# Mutating a minibinder against a carrier domain-containing protein

Our target is a carrier domain-containing protein from Gammaproteobacteria.

Target sequence: MSFERIIKEQIDELTDFDINKLVSDTLIEDIGLASLDFLSIQVNIKRELNIDVDLNALTEVQPRTYGDLLQFFREKYGDCAVSGRP

Starting binder: SFEEVIRRLMDRIKGHKDPFIRRIRRQIEEFLREIERARRSGSEAARRKAERDIQKLIRIVRKLLDL

Predicted starting complex, target first:
């Protein structure tokens, strides 16, 4: 929900990837996200959601696809991001 | 120069006590060193990437100032 919106907006801002083609199986390599882009995502999540994202934990997981990336956020921070969800 | 812009912006958050913000500052310092290295001795492609990374870093630091 909130994570995915922020991440999609960052992909749109930071890369040339067509976010309309973004699906769970999309390889992160094909999106064109680099280490600096993940720092930008971290800062934007802190700014909008007040969540301190641990990039070292993200690096350890080594997500390969967009779906893997979203799963990391859901597993690690999901309760915070989905507050108010029925 | 871009270094002067980034350092000036970083000085504004220099006294921030939040461990999360301090760690982000350290990461930015590392990226800045890598960018300088690429500009000094990198290929044309590496130098172009460094210019794009500079613009991204400036945006990141500006957003940190709003925290």
């Amino acid at each position: 929900m909130s994570f995915e919106r922020i991440i999609k907006e960052q992909i749109d801002e930071l890369t040339d990837f067509d976010i309309n083609k973004l699906v769970s199986d999309t390889l992160i390599e094909d999106i064109g996200l680099a280490s600096l882009d993940f720092l930008s995502i971290q800062v934007n999540i802190k700014r909008e959601l007040n969540i301190d994202v641990d990039l070292n934990a993200l690096t350890e997981v080594q997500p390969r696809t967009y779906g893997d990336l979203l799963q990391f956020f859901r597993e690690k921070y999901g309760d915070c991001a989905v507050s108010g969800r029925p | 120069s871009f270094e002067e812009v980034i350092r000036r912006l970083m000085d504004r958050i220099k006294g921030h006590k939040d461990p999360f913000i301090r760690r982000i500052r350290r990461q930015i310092e590392e990226f800045l060193r890598e960018i300088e290295r690429a500009r000094r001795s990198g290929s044309e492609a590496a130098r172009r990437k460094a210019e794009r990374d500079i613009q991204k870093l400036i945006r990141i630091v500006r957003k940190l100032l709003d925290l």

Every structure and binding outcome here is a computer prediction, not a measurement.

## Trial 1: Leu57 to Ile, Arg59 to Trp, Leu64 to Gln

We begin on the binder's third helix, where Leu57 touches target Leu36, Arg59 pairs with target Glu13, and Leu64 rests on target Val43. The variant scores below the start. Trp59 trades the salt bridge for packing, and Gln64 hydrogen-bonds to target Asn44 and Arg47, perhaps poor compensation for a charge pair and a hydrophobic contact.

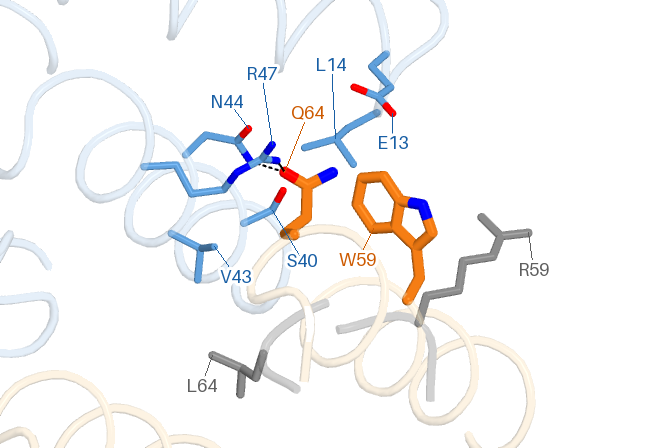
Leu64 to Gln and Arg59 to Trp, old binder overlaid on the new pose: old side chains gray, new orange, and target residues, including Glu13 and Val43, blue. In every panel, a dashed line is a polar contact in that particular model; the text counts only contacts that most of the models share.

## Trial 2: Ile28 to Val, Phe31 to His

On the second helix, Ile28 grazes target Leu39, while Phe31 covers target Ser35, Leu36 and Leu39. Predicted affinity hardly moves, so we keep the start. His31 gives up Leu39 but holds the other two, which seems to suffice.

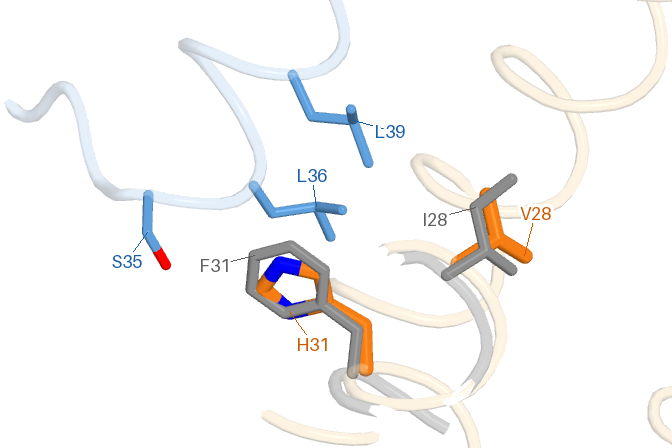
Phe31 to His and Ile28 to Val beside target Ser35, Leu36 and Leu39.

## Trial 3: Phe20 to His, Ile60 to Ala, Lys63 to Arg

Phe20 lies against target Gln42, Lys46 and Asp52; Ile60 spans target Leu36, Leu39, Ser40 and Val43; Lys63 hydrogen-bonds to target Asn44. Predicted affinity falls. His20 and Arg63 retain those contacts, but Ala60 scarcely reaches the target, making it our likeliest suspect.

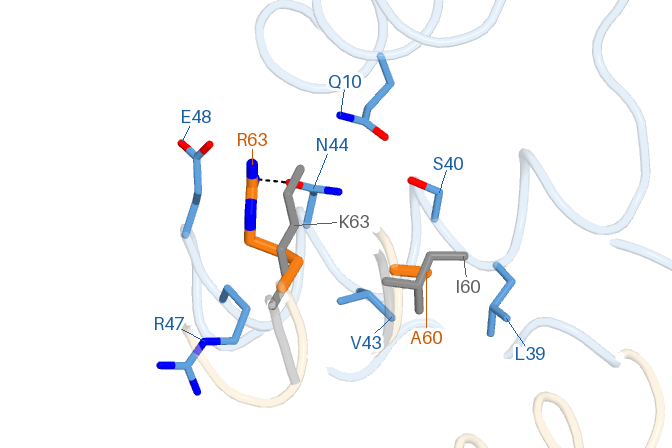
Lys63 to Arg and Ile60 to Ala near target Ser40, Val43 and Asn44.

## Trial 4: Phe20 to Asp, Ile24 to Pro, Ile54 to Ala

Phe20 leans on target Lys46, Ile24 meets target Leu39, Gln42 and Val43, and Ile54 has no steady partner. These mutations are predicted to weaken binding. Asp20 pairs with Lys46 but approaches the target's negative Asp52, while Pro24 loses packing and may distort its helix.

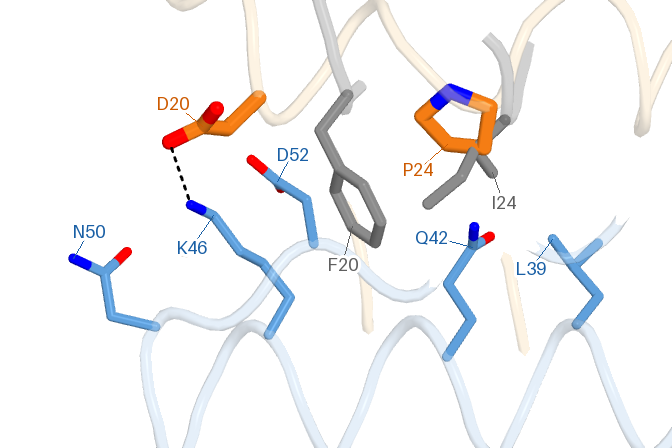
Phe20 to Asp and Ile24 to Pro near target Leu39, Lys46 and Asp52, old binder overlaid on the new pose.

## Trial 5: Lys17 to Arg, Gln27 to Arg

Lys17 sits in a loop without lasting target contact, and Gln27 touches target Leu39. This pair scores above the start and becomes the running best. Arg27 keeps that contact, and Arg17 gains none. Binder Asp18 no longer sits near target Asp52, possibly easing repulsion, but we can't credit either mutation alone.

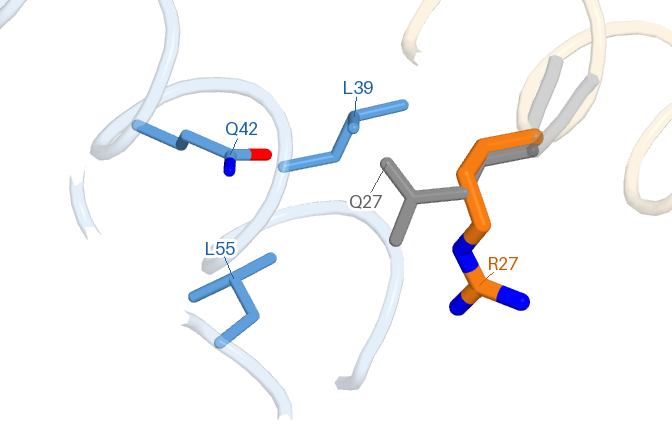
Gln27 to Arg beside target Leu39, Gln42 and Leu55.

## Trial 6: Ile24 to Leu, Ile28 to Lys, Lys63 to Trp

Ile24 now touches target Leu39 and Val43, Ile28 skims Leu39, and Lys63 meets target Asn44 and Arg47. Predicted affinity falls sharply. Leu24 keeps its partners, Lys28 has none, and Trp63 adds target Gln10 but loses the Asn44 hydrogen bond. Its bulk, or Lys28's charge near a hydrophobic patch, could be responsible.

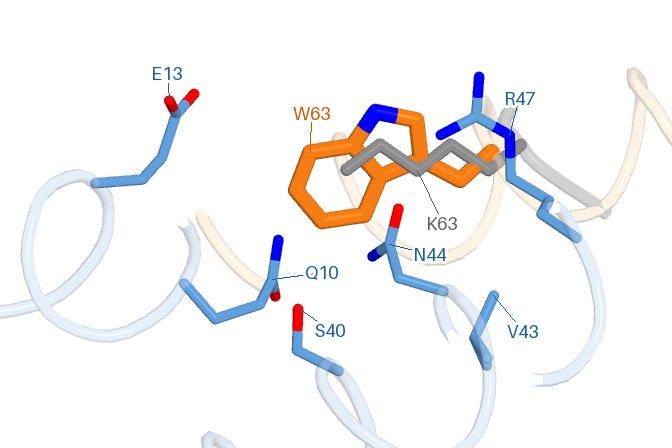
Lys63 to Trp near target Gln10, Asn44 and Arg47.

## Trial 7: Phe20 to Met, Phe31 to Glu

Here two rings go: Phe20, against target Lys46, and Phe31, over target Leu36 and Leu39. The result scores far below the running best, with no reliable bound pose. We can only infer that a carboxylate suits those leucines badly; Met20 may contribute too.

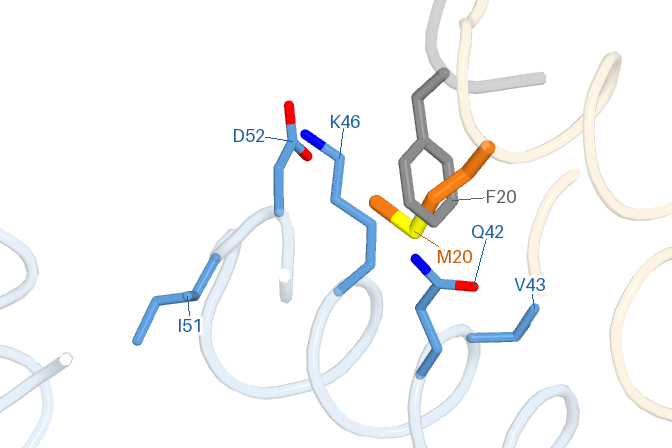
Phe20 to Met, overlaid on the earlier design's pose, near target Gln42, Lys46 and Asp52.

## Trial 8: Phe2 to Ala, Lys14 to Arg, Leu67 to Met

Phe2 and Lys14, on the first helix, make no steady target contact; terminal Leu67 touches target Lys46 and Arg47. The trio is predicted to strengthen binding, and we carry it forward. Met67 keeps both partners, and binder Phe20 adds target Val43. That packing may help, though the contacts don't reveal which mutation matters.

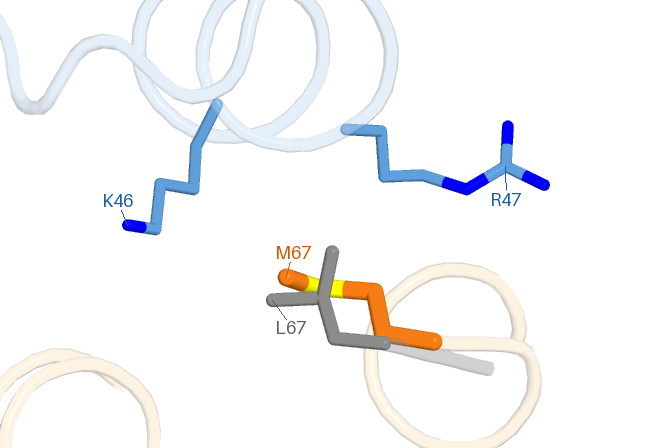
Leu67 to Met beside target Lys46 and Arg47.

## Trial 9: Ile24 to Tyr, Asp53 to Tyr, Lys63 to Tyr

Ile24 rests on target Leu39 and Val43, and Asp53 on target Leu36. Lys63 now reaches target Glu13 as well as Asn44 and Arg47. Predicted affinity falls steeply, and the binder cannot be placed with confidence. Three large rings may simply overcrowd this face.

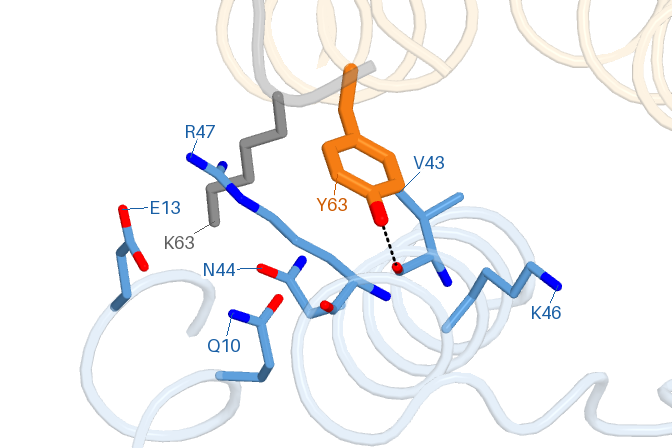
Lys63 to Tyr near target Glu13, Asn44 and Arg47.

## Trial 10: Leu57 to Ser, Lys63 to Asp

What if we shrink Leu57, against target Leu36, and reverse the charge of Lys63, paired with target Glu13? Predicted binding is about level, and the running best stays. Ser57 only brushes Leu36. Asp63 keeps the hydrogen bond to target Asn44 and pairs with target Arg47, so one salt bridge may replace another.

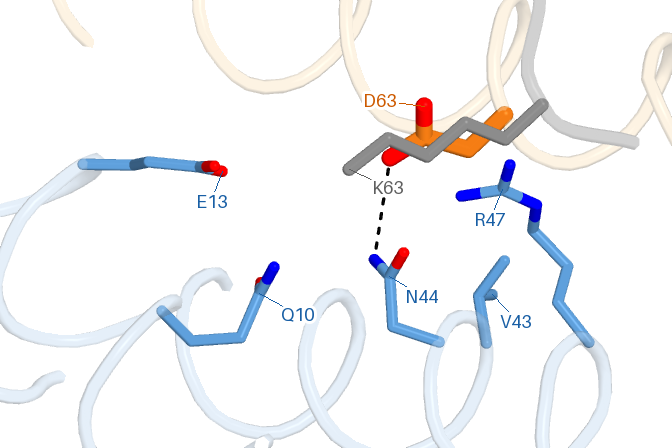
Lys63 to Asp near target Glu13, Asn44 and Arg47.

## Trial 11: Arg27 to Asp, Leu57 to Phe, Lys63 to Tyr

Arg27 touches target Leu39, Leu57 touches target Leu36, and Lys63 bonds with target Glu13 and Asn44. This variant scores far below the running best. Phe57 keeps its contact, but Asp27 leaves Leu39, Tyr63 loses both bonds, and binder Ile24 loses its packing. An aromatic at 63 again accompanies a large drop, suggesting a poor fit without isolating it.

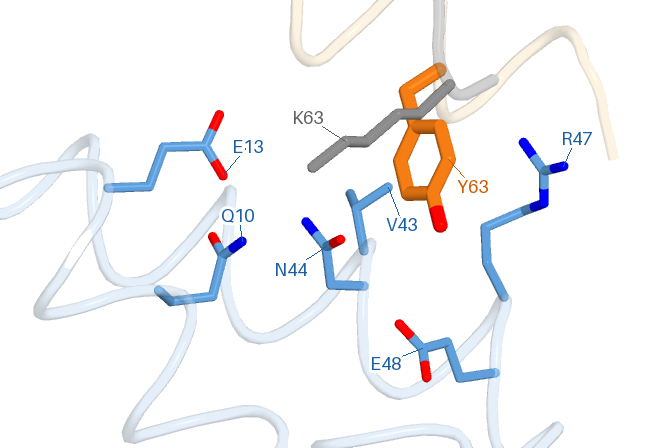
Lys63 to Tyr beside target Val43, Asn44 and Arg47.

## Trial 12: Ile28 to Met, Leu57 to Val, Leu64 to Gly

Ile28 grazes target Leu39, Leu57 meets target Leu36, and Leu64 covers target Val43. Predicted affinity falls. Met28 reaches both target leucines and Val57 holds its contact, so suspicion goes to Gly64, which nearly abandons Val43 and may loosen the helix.

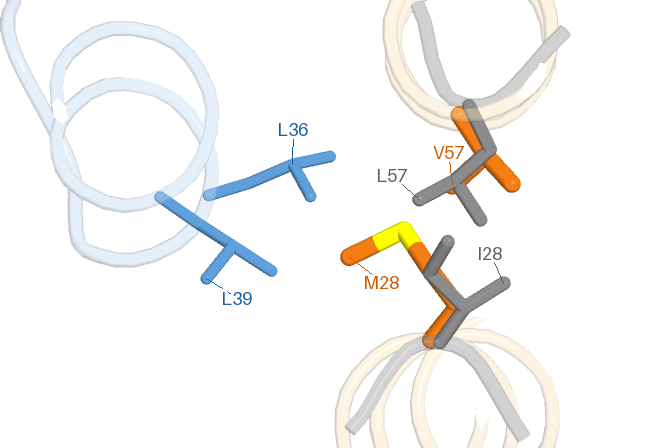
Ile28 to Met and Leu57 to Val beside target Leu36 and Leu39.

## Trial 13: Phe20 to Trp, Ile28 to Gln

Phe20 nestles among target Gln42, Val43, Lys46 and Asp52, while Ile28 just reaches target Leu39. The pair is predicted to weaken binding. Trp20 hydrogen-bonds to Asp52 but loses Gln42, and Gln28 stays marginal. The larger ring may fit less well, or position 28 may prefer a hydrophobic residue.

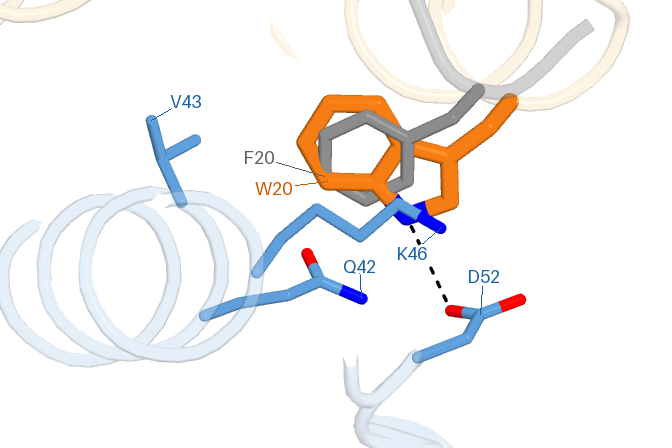
Phe20 to Trp among target Gln42, Val43, Lys46 and Asp52.

## Trial 14: Ile24 to Thr, Lys63 to Gln

Recall that Ile24 contacts target Leu39 and Val43, and Lys63 bonds with target Glu13 and Asn44. The variant roughly ties the running best and isn't adopted. Thr24 makes only light contact, and Gln63 keeps the Asn44 hydrogen bond without the salt bridge, which looks dispensable.

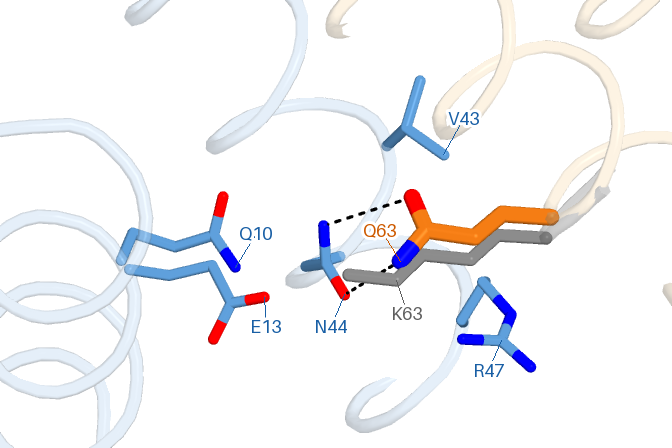
Lys63 to Gln near target Glu13, Asn44 and Arg47.

## Trial 15: Phe20 to Leu, Met67 to Glu

Both old residues touch target Lys46, and Met67 also meets target Arg47. Predicted affinity falls. Leu20 loses target Gln42 and Val43, and Glu67 finds no steady partner despite those positive charges. Lost packing is a plausible cause.

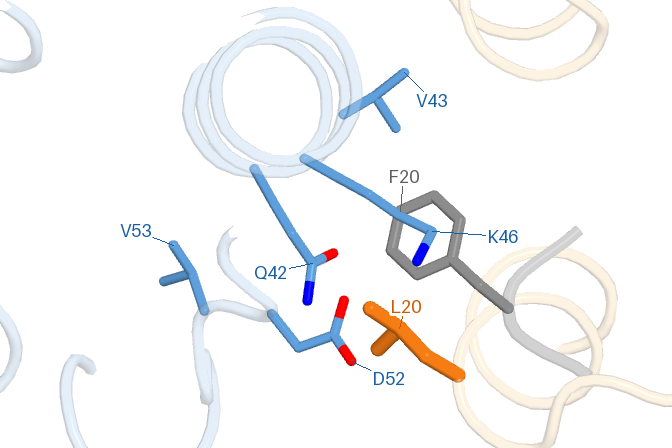
Phe20 to Leu among target Gln42, Val43, Lys46 and Asp52.

## Trial 16: Arg27 to Ala, Ile28 to Leu

Arg27 lies against target Leu39, which Ile28 only skims. Predicted binding is essentially unchanged, and so the running best stands. Both new residues contact Leu39, suggesting that arginine's charge isn't essential here.

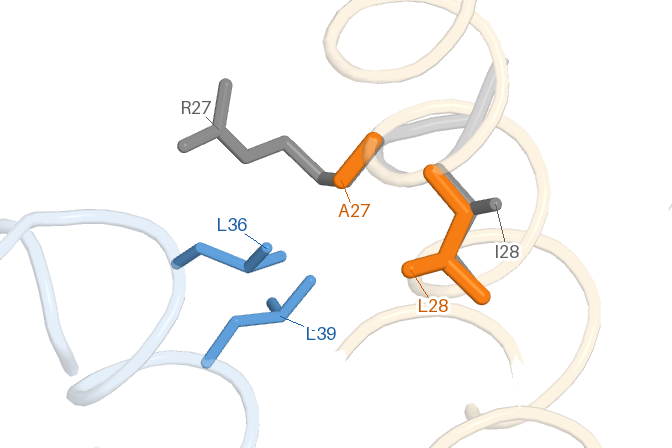
Arg27 to Ala and Ile28 to Leu beside target Leu36 and Leu39.

## Trial 17: Phe31 to Lys, Leu64 to Met, Met67 to Ser

Phe31 covers target Leu36 and Leu39, Leu64 meets target Val43, and Met67 touches target Lys46 and Arg47. Predicted affinity falls a long way, leaving no dependable pose. As in trial 7, a charge at 31 is a likely culprit, though it again comes with other mutations.

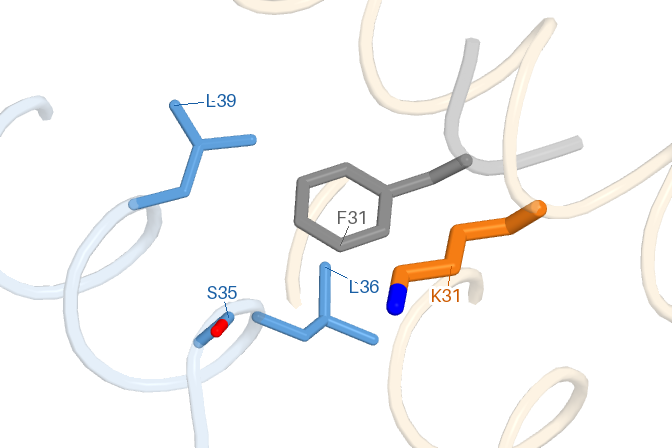
Phe31 to Lys, overlaid on the earlier design's pose, near target Ser35, Leu36 and Leu39.

## Trial 18: Phe20 to His, Asp53 to Ser, Lys63 to Ser

Phe20's partners include target Val43, Asp53 touches target Leu36, and Lys63 bonds with target Glu13 and Asn44. The combination scores below the running best. His20 loses Val43 and both serines hardly reach the target, so several losses probably add up.

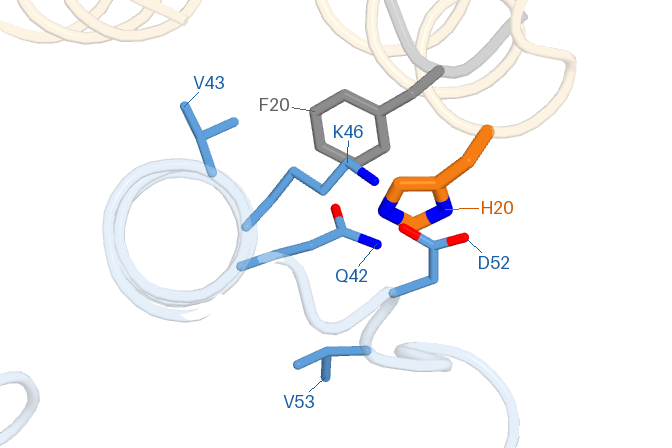
Phe20 to His among target Gln42, Val43, Lys46 and Asp52.

## Trial 19: Ile24 to Val, Phe31 to His

Ile24 sits on target Leu39 and Val43, and Phe31 on target Ser35, Leu36 and Leu39. Predicted affinity holds about steady, and neither mutation is kept. Val24 retains both partners and His31 loses only Leu39, again suggesting that a smaller ring will do.

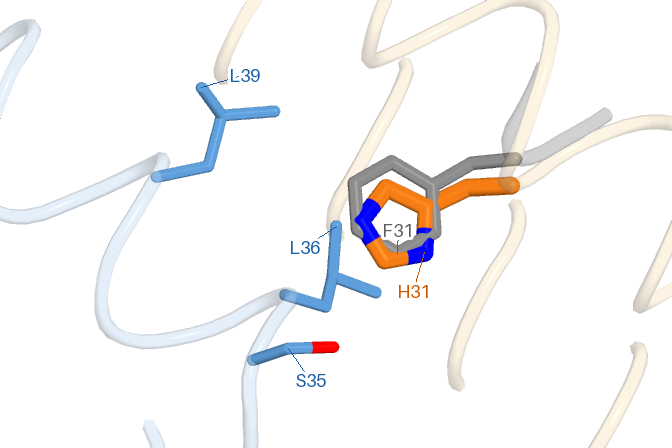
Phe31 to His beside target Ser35, Leu36 and Leu39.

## What this target wants

Our overall best comes from trial 8 and scores far above the start. It carries Phe2 to Ala, Lys14 to Arg, Lys17 to Arg, Gln27 to Arg and Leu67 to Met.

Final binder: SAEEVIRRLMDRIRGHRDPFIRRIRRRIEEFLREIERARRSGSEAARRKAERDIQKLIRIVRKLLDM

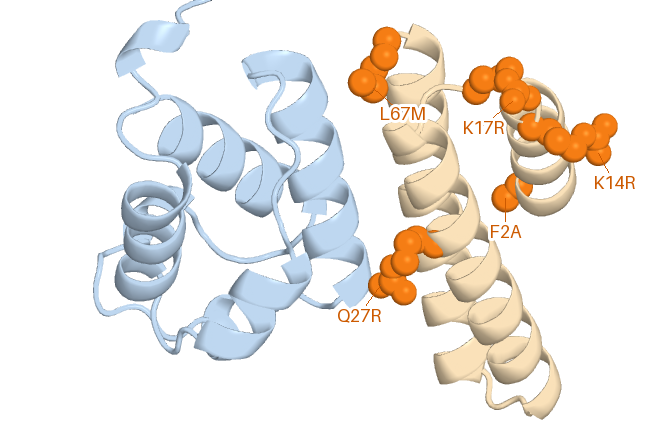
The final complex, target pale blue and binder pale orange, with side chains that differ from the start as orange spheres.

So what do we take home, remembering that every mutation came in company? The predictions favor two helices laying a hydrophobic face over target Leu36, Leu39 and Val43. On the binder, that means phenylalanine at 20, a compact branched residue at 24, an uncharged ring at 31, and substantial aliphatic side chains at 60, 64 and 67. Around that core, binder Arg23, Lys56, Arg59 and Asp66 pair with target Asp52, Asp37, Glu13 and Arg47, respectively. At 63, the predictions favor a polar side chain that hydrogen-bonds to target Asn44, whatever its charge.

They argue against replacing Phe20, putting a charge at 31 or an aromatic at 63, placing proline at 24, and stripping the side chains from 60 or 64.